# Varying a nanobody against a STAS domain

The starting design is a nanobody (VHH) set against a STAS domain-containing protein from Enterobacterales.

Target sequence: MSDQLRWELKAEQLCLIGELERETLLPLWQQRELVMERVESIDVSALERVDSGGLALLVHLRQIAIRHGRKPRFTGINDKLNSLIALYNLQKIISSSD

Starting nanobody: QVQLQESGGGLVQAGGSLRLSCAASGTISNIYLMGWYRQAPGKQREWVAGILSSGRTGYADFVKGRFTISRDNAKNTVFLQMNSLKPEDTAVYYCNRNDGSDDSDDAPWGKGTQVTVSS

Numbering is sequential along each chain, with no antibody scheme applied. All structures and binding effects here are computed, and none is an experimental result.

On the target's strands, nanobody Tyr32 rests against Leu9 and Asn98 against Trp7, while nanobody Asp105 lies near the like-charged Glu8. On the helical side, nanobody Leu33, Leu52 and Arg56 gather around target Leu34, and Arg56 forms a salt bridge with target Glu37. Framework Trp47 covers target Gln30 and Gln31.

Each mutant is compared with the working design, the best so far, and every replacement is in the nanobody.

## Gly100Tyr

Predicted binding is stronger. Gly100 in CDR3 only grazes target Glu8 and Leu9, whereas tyrosine lies against Glu8, probably adding buried surface. This mutant becomes the working design.

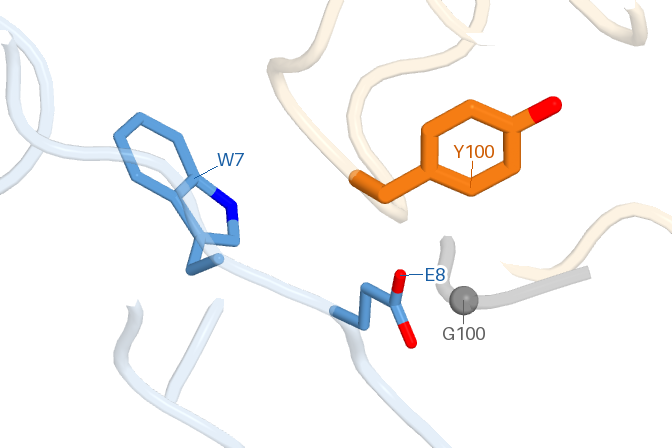
Gly100Tyr beside target Trp7 and Glu8, with the old side chain gray, the new one orange and target residues blue. Throughout, dashed lines are the polar contacts of just the one model drawn; the text follows the consensus of the predictions, so the two can differ.

## Gly50Glu + Asp99Glu

The pair brings a large predicted loss. Gly50 in CDR2 sits just within reach of target Leu34, and Asp99 in CDR3 makes a backbone hydrogen bond with target Leu9. The mutant cannot be placed reliably, so crowding by glutamate at 50 is only a guess.

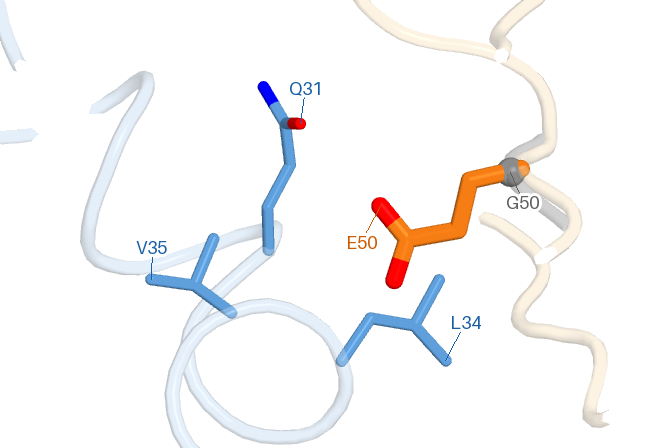
Gly50Glu near target Gln31, Leu34 and Val35.

## Asn98Asp

This mutant is far inferior by the score. In the working design, CDR3 Asn98 hydrogen-bonds to target Gln31. Aspartate adds charge and cannot donate a side-chain hydrogen bond, which may matter, though the mutant's placement is uncertain.

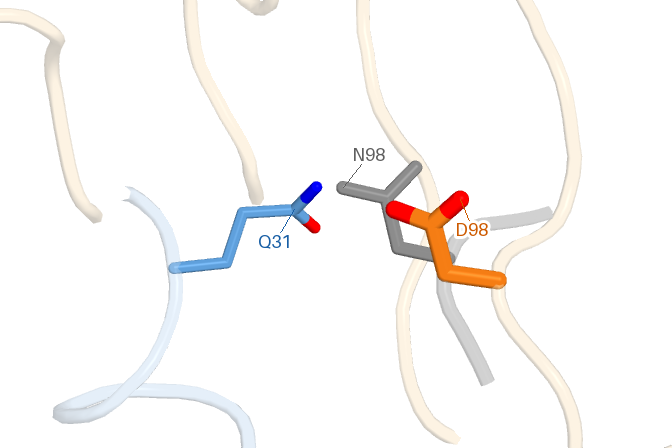
Asn98Asp near target Gln31.

## Asn98Val

Predicted binding is much weaker, and no dependable pose emerges. Valine is neutral but cannot reproduce the side-chain bond to target Gln31. Together with aspartate, this suggests a need for the amide itself.

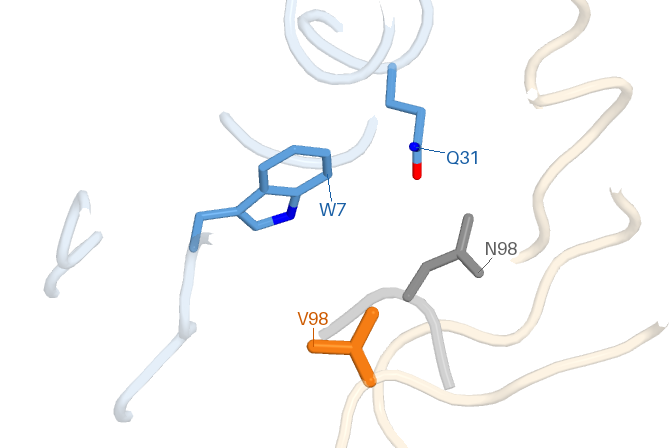
Asn98Val near target Trp7 and Gln31.

## Gly50Leu

The mutant is expected to be a much weaker binder and has no reliable pose. Leucine might seem a natural partner for target Leu34, but its result, like that of the glutamate-bearing pair, suggests little room at position 50.

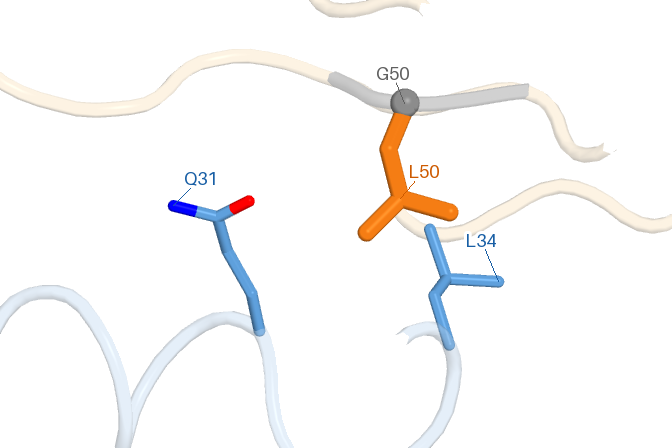
Gly50Leu near target Gln31 and Leu34.

## Asp99Tyr + Ser101Thr

This pair is predicted to be harmless, with no clear gain. Asp99 and Ser101 tie CDR3 to the backbone of target Leu9 and Trp7, respectively. Tyr99 instead leans on target Trp7 and Pro27, and Thr101 on target Gln4. The new packing may offset the lost hydrogen bonds. The working design stays.

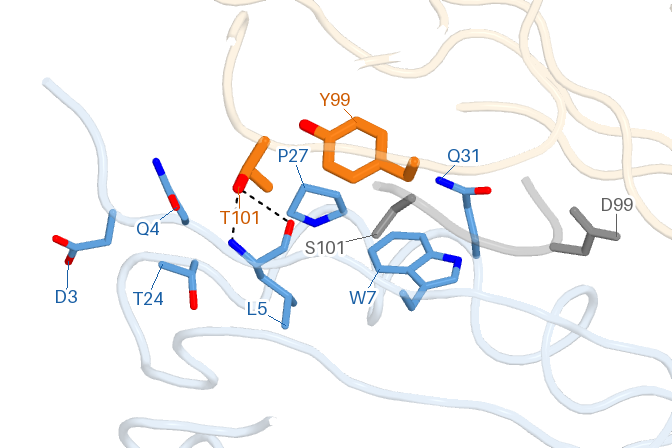
Asp99Tyr + Ser101Thr with target residues including Gln4, Trp7 and Pro27.

## Asp99Gly + Ser101Gly

The result is a predicted gain. Both positions give up their hydrogen bonds, leaving Gly99 only brushing target Trp7 and Glu8, and Gly101 target Arg6.

Their neighbours take over: Asn98 pairs backbone to backbone with target Leu9, Tyr100 reaches target Pro27, and Leu33 meets target Leu9. Glycine's flexibility may let CDR3 settle differently along the strand, though neither replacement can be credited alone. Both are carried forward.

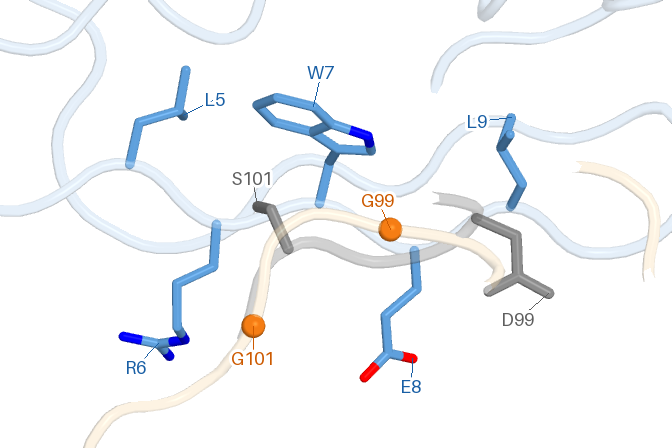
Asp99Gly + Ser101Gly along the target from Leu5 to Leu9.

## Tyr32Leu + Asp102Ala

Predicted binding is weaker. In CDR1, Tyr32 spans target Leu9 and Arg38, while leucine contacts target Leu9, Lys10 and Ala11. In CDR3, alanine drops Asp102's contact with target Arg6, which forms a salt bridge with nanobody Asp106 instead.

Asn98 and Tyr100 lose their backbone bonds to target Leu9 and Trp7, and Tyr100 its packing against Trp7. Either replacement could cause this apparent loosening.

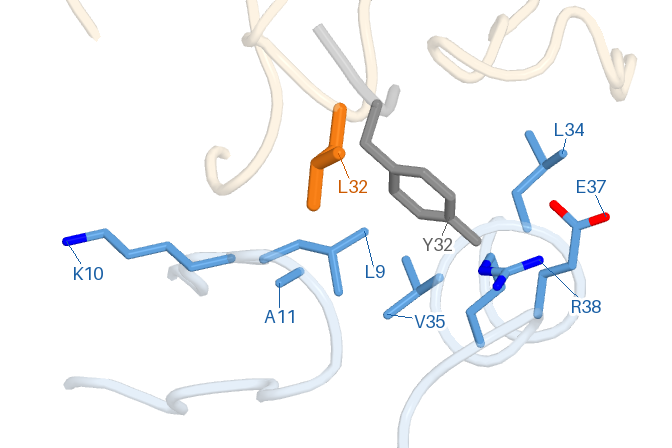
Tyr32Leu with target residues including Leu9, Lys10, Ala11 and Arg38.

## Tyr100Phe

Removing the hydroxyl is predicted to be harmful. Tyr100 lies against target Trp7 and Pro27 and bonds to the Trp7 backbone, while phenylalanine merely skims target Arg6 and Trp7. Asn98 also loses its backbone bond to target Leu9. The contacts do not show why the hydroxyl matters.

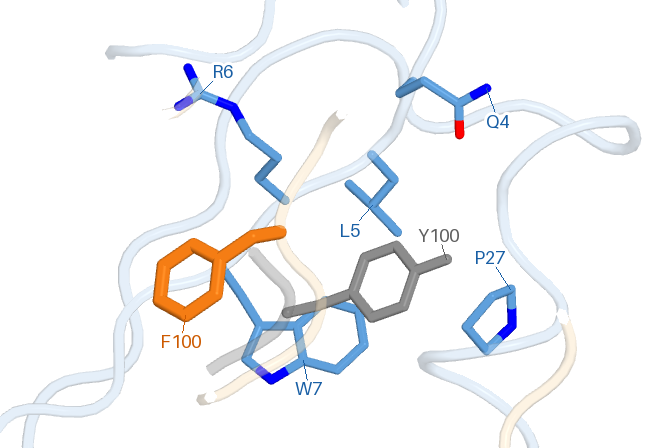
Tyr100Phe with target residues including Arg6, Trp7 and Pro27.

## Arg56Tyr + Gly58Ser

These CDR2 replacements give a large predicted loss. Tyr56 touches target Leu34 and Glu37 but cannot keep arginine's salt bridge, and Ser58 presses closer to Leu34 than glycine does. Tyr32 leaves target Arg38, and Asn98 and Tyr100 lose their backbone bonds to the strand. Lost charge pairing or crowding at 58 could be responsible.

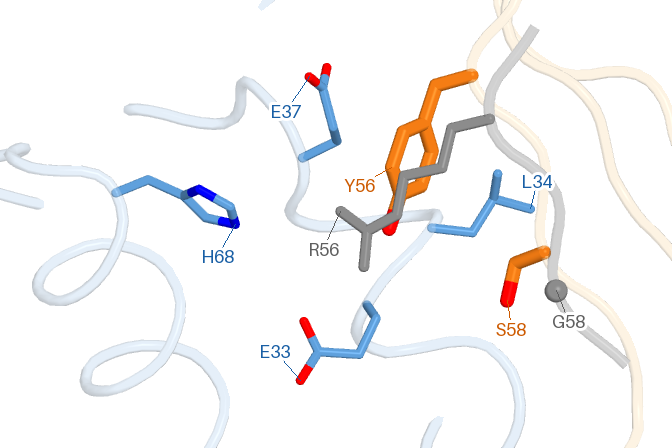
Arg56Tyr + Gly58Ser with target residues including Leu34 and Glu37.

## Leu52Asn + Asp103Ser

This mutant is superior by the score. Where CDR2 Leu52 simply rests against target Leu34 and Glu37, asparagine hydrogen-bonds to the Leu34 backbone and to Glu37. Nanobody Ser54 also bonds to Glu37. Tyr32 trades target Arg38 for Lys10 and Ala11, and Tyr100 loses its backbone bond to target Trp7.

Position 103 in CDR3 has no lasting target contact either way, so the new polar network is the likelier cause, although it is not tested alone. Both replacements join the working design.

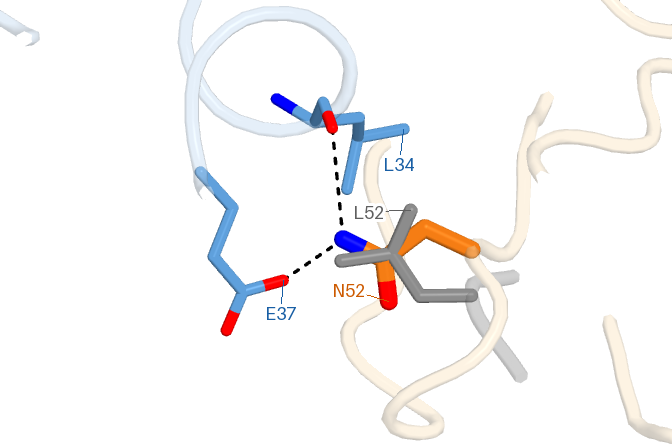
Leu52Asn beside target Leu34 and Glu37.

## Asp102Pro

The mutant is expected to be a weaker binder. Asp102 lightly touches target Met1, Gln4 and Arg6. Proline contacts target Pro27, which Tyr100 leaves. Gly99 gains a backbone bond to target Trp7, but the Asn98 bond to target Leu9 and the framework Tyr37 bond to target Gln31 disappear. Proline's rigidity may pull the loop out of position.

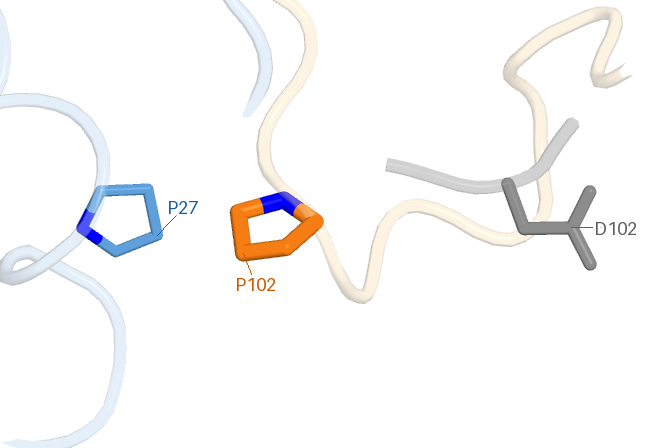
Asp102Pro beside target Pro27.

## Asn98Asp + Asp102Pro

Predicted binding is far weaker, and the pose shifts. Asp98 loses the backbone bond to target Leu9 and hardly reaches the strand. Pro102 again meets target Pro27, while Tyr100 leaves target Trp7. Tyr32 moves from target Lys10 and Ala11 to Arg38 and the Leu34 backbone, and Ser53 bonds to target Arg38. These additions apparently cannot make up for the lost strand contacts.

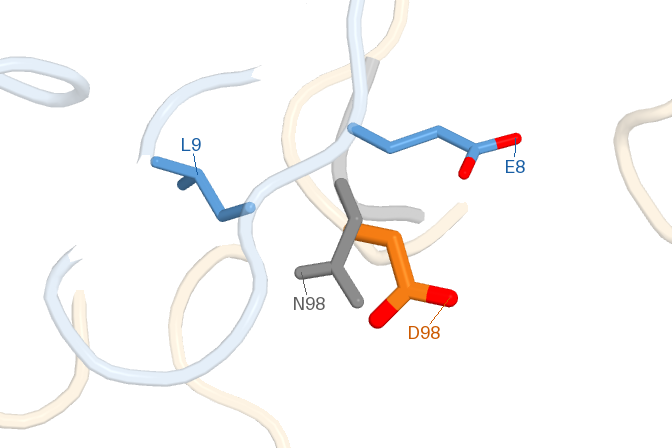
Asn98Asp near target Glu8 and Leu9.

## Asn98Asp + Gly101Ser

The pair is inferior by the score. Asp98 exchanges target Leu9 for Glu8, a like charge. Ser101 bonds to the backbone of target Leu5, which glycine only brushes. Tyr32 loses target Lys10 and Ala11, and Tyr100 loses target Pro27. Serine's own effect is not isolated.

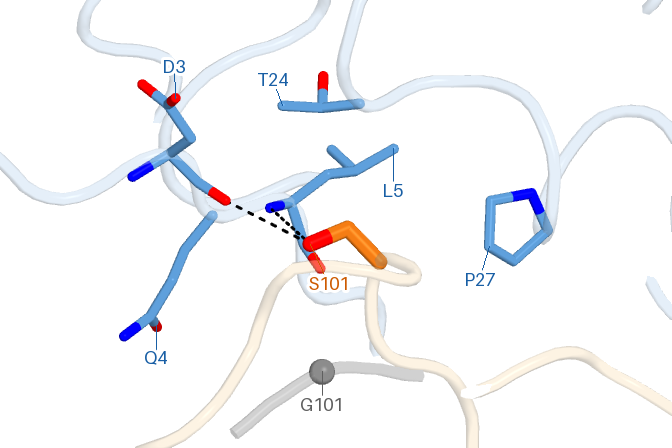
Asn98Asp + Gly101Ser, showing position 101 with target residues including Gln4, Leu5 and Pro27.

## Asn98Asp in the current working design

The single replacement is predicted to be harmful. The backbone bond moves from target Leu9 to Trp7, and Tyr32 exchanges target Lys10 and Ala11 for the Leu34 backbone. Aspartate thus seems sufficient to disturb the strand pairing, perhaps because of its charge near target Glu8.

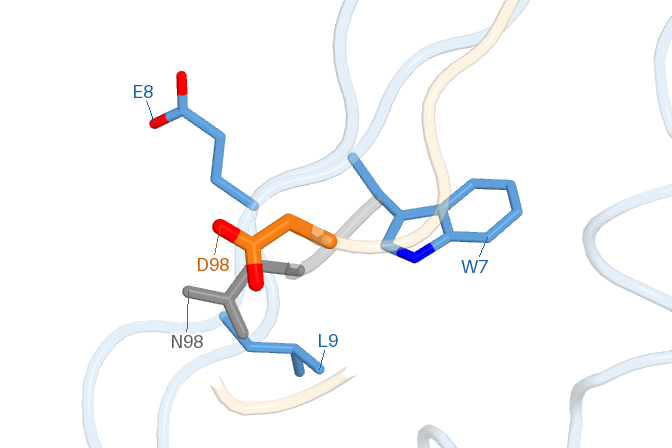
Asn98Asp beside target Trp7, Glu8 and Leu9.

## Thr57Ile

Predicted binding is essentially unchanged. Both residues at this CDR2 position make only glancing contact with target Leu34. Tyr100 regains its backbone bond to target Trp7 without evident benefit, and the working design keeps threonine.

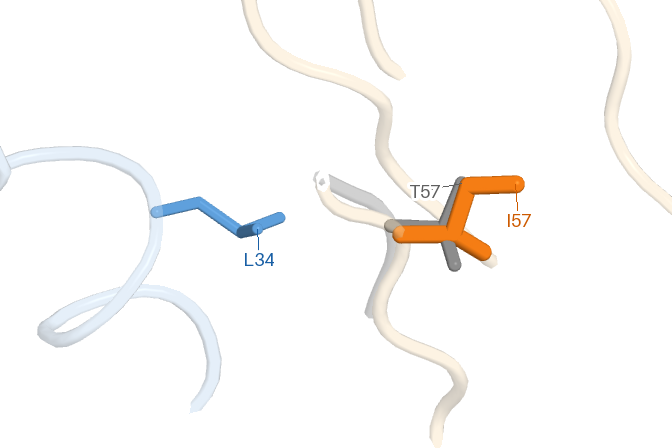
Thr57Ile near target Leu34.

## The resulting design

The best design carries Leu52Asn + Asp99Gly + Gly100Tyr + Ser101Gly + Asp103Ser. It is far superior to the start by the score, and its interface is modelled with confidence.

Final nanobody: QVQLQESGGGLVQAGGSLRLSCAASGTISNIYLMGWYRQAPGKQREWVAGINSSGRTGYADFVKGRFTISRDNAKNTVFLQMNSLKPEDTAVYYCNRNGYGDSSDDAPWGKGTQVTVSS

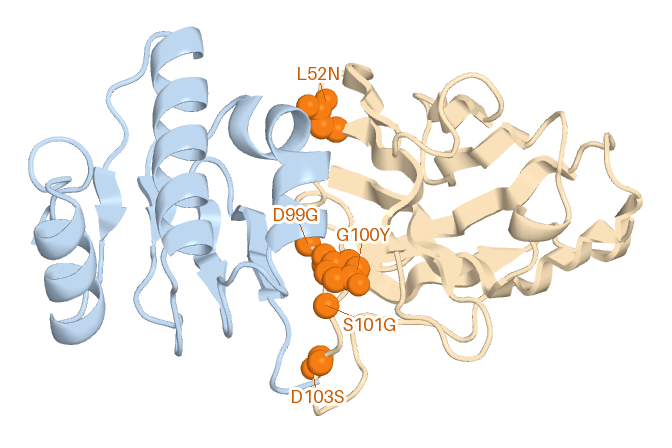
The whole final complex, with the target pale blue, the nanobody pale orange and side chains that differ from the start as orange spheres.

## What this target wants from a binder

Along the target's strands, the predictions favor asparagine at nanobody position 98, paired with the Leu9 backbone, and tyrosine at 100, against Trp7 and Pro27. Glycines flanking that tyrosine do well as a pair. Nanobody Tyr32 covers target Leu9, Lys10 and Ala11.

On the helical side, they favor nonpolar contact with target Leu34, supplied by Leu33 and the stem of Arg56, and hydrogen-bond donors for target Glu37, supplied by Asn52 and Ser54. Framework Tyr37 and Trp47 both bond to target Gln31.

The predictions argue against bulk at 50, aspartate or valine at 98, phenylalanine at 100 and proline at 102. They also disfavor the pairs Arg56Tyr + Gly58Ser and Tyr32Leu + Asp102Ala. New contacts often accompany a predicted loss, especially when the pairing of Asn98 with target Leu9 is given up.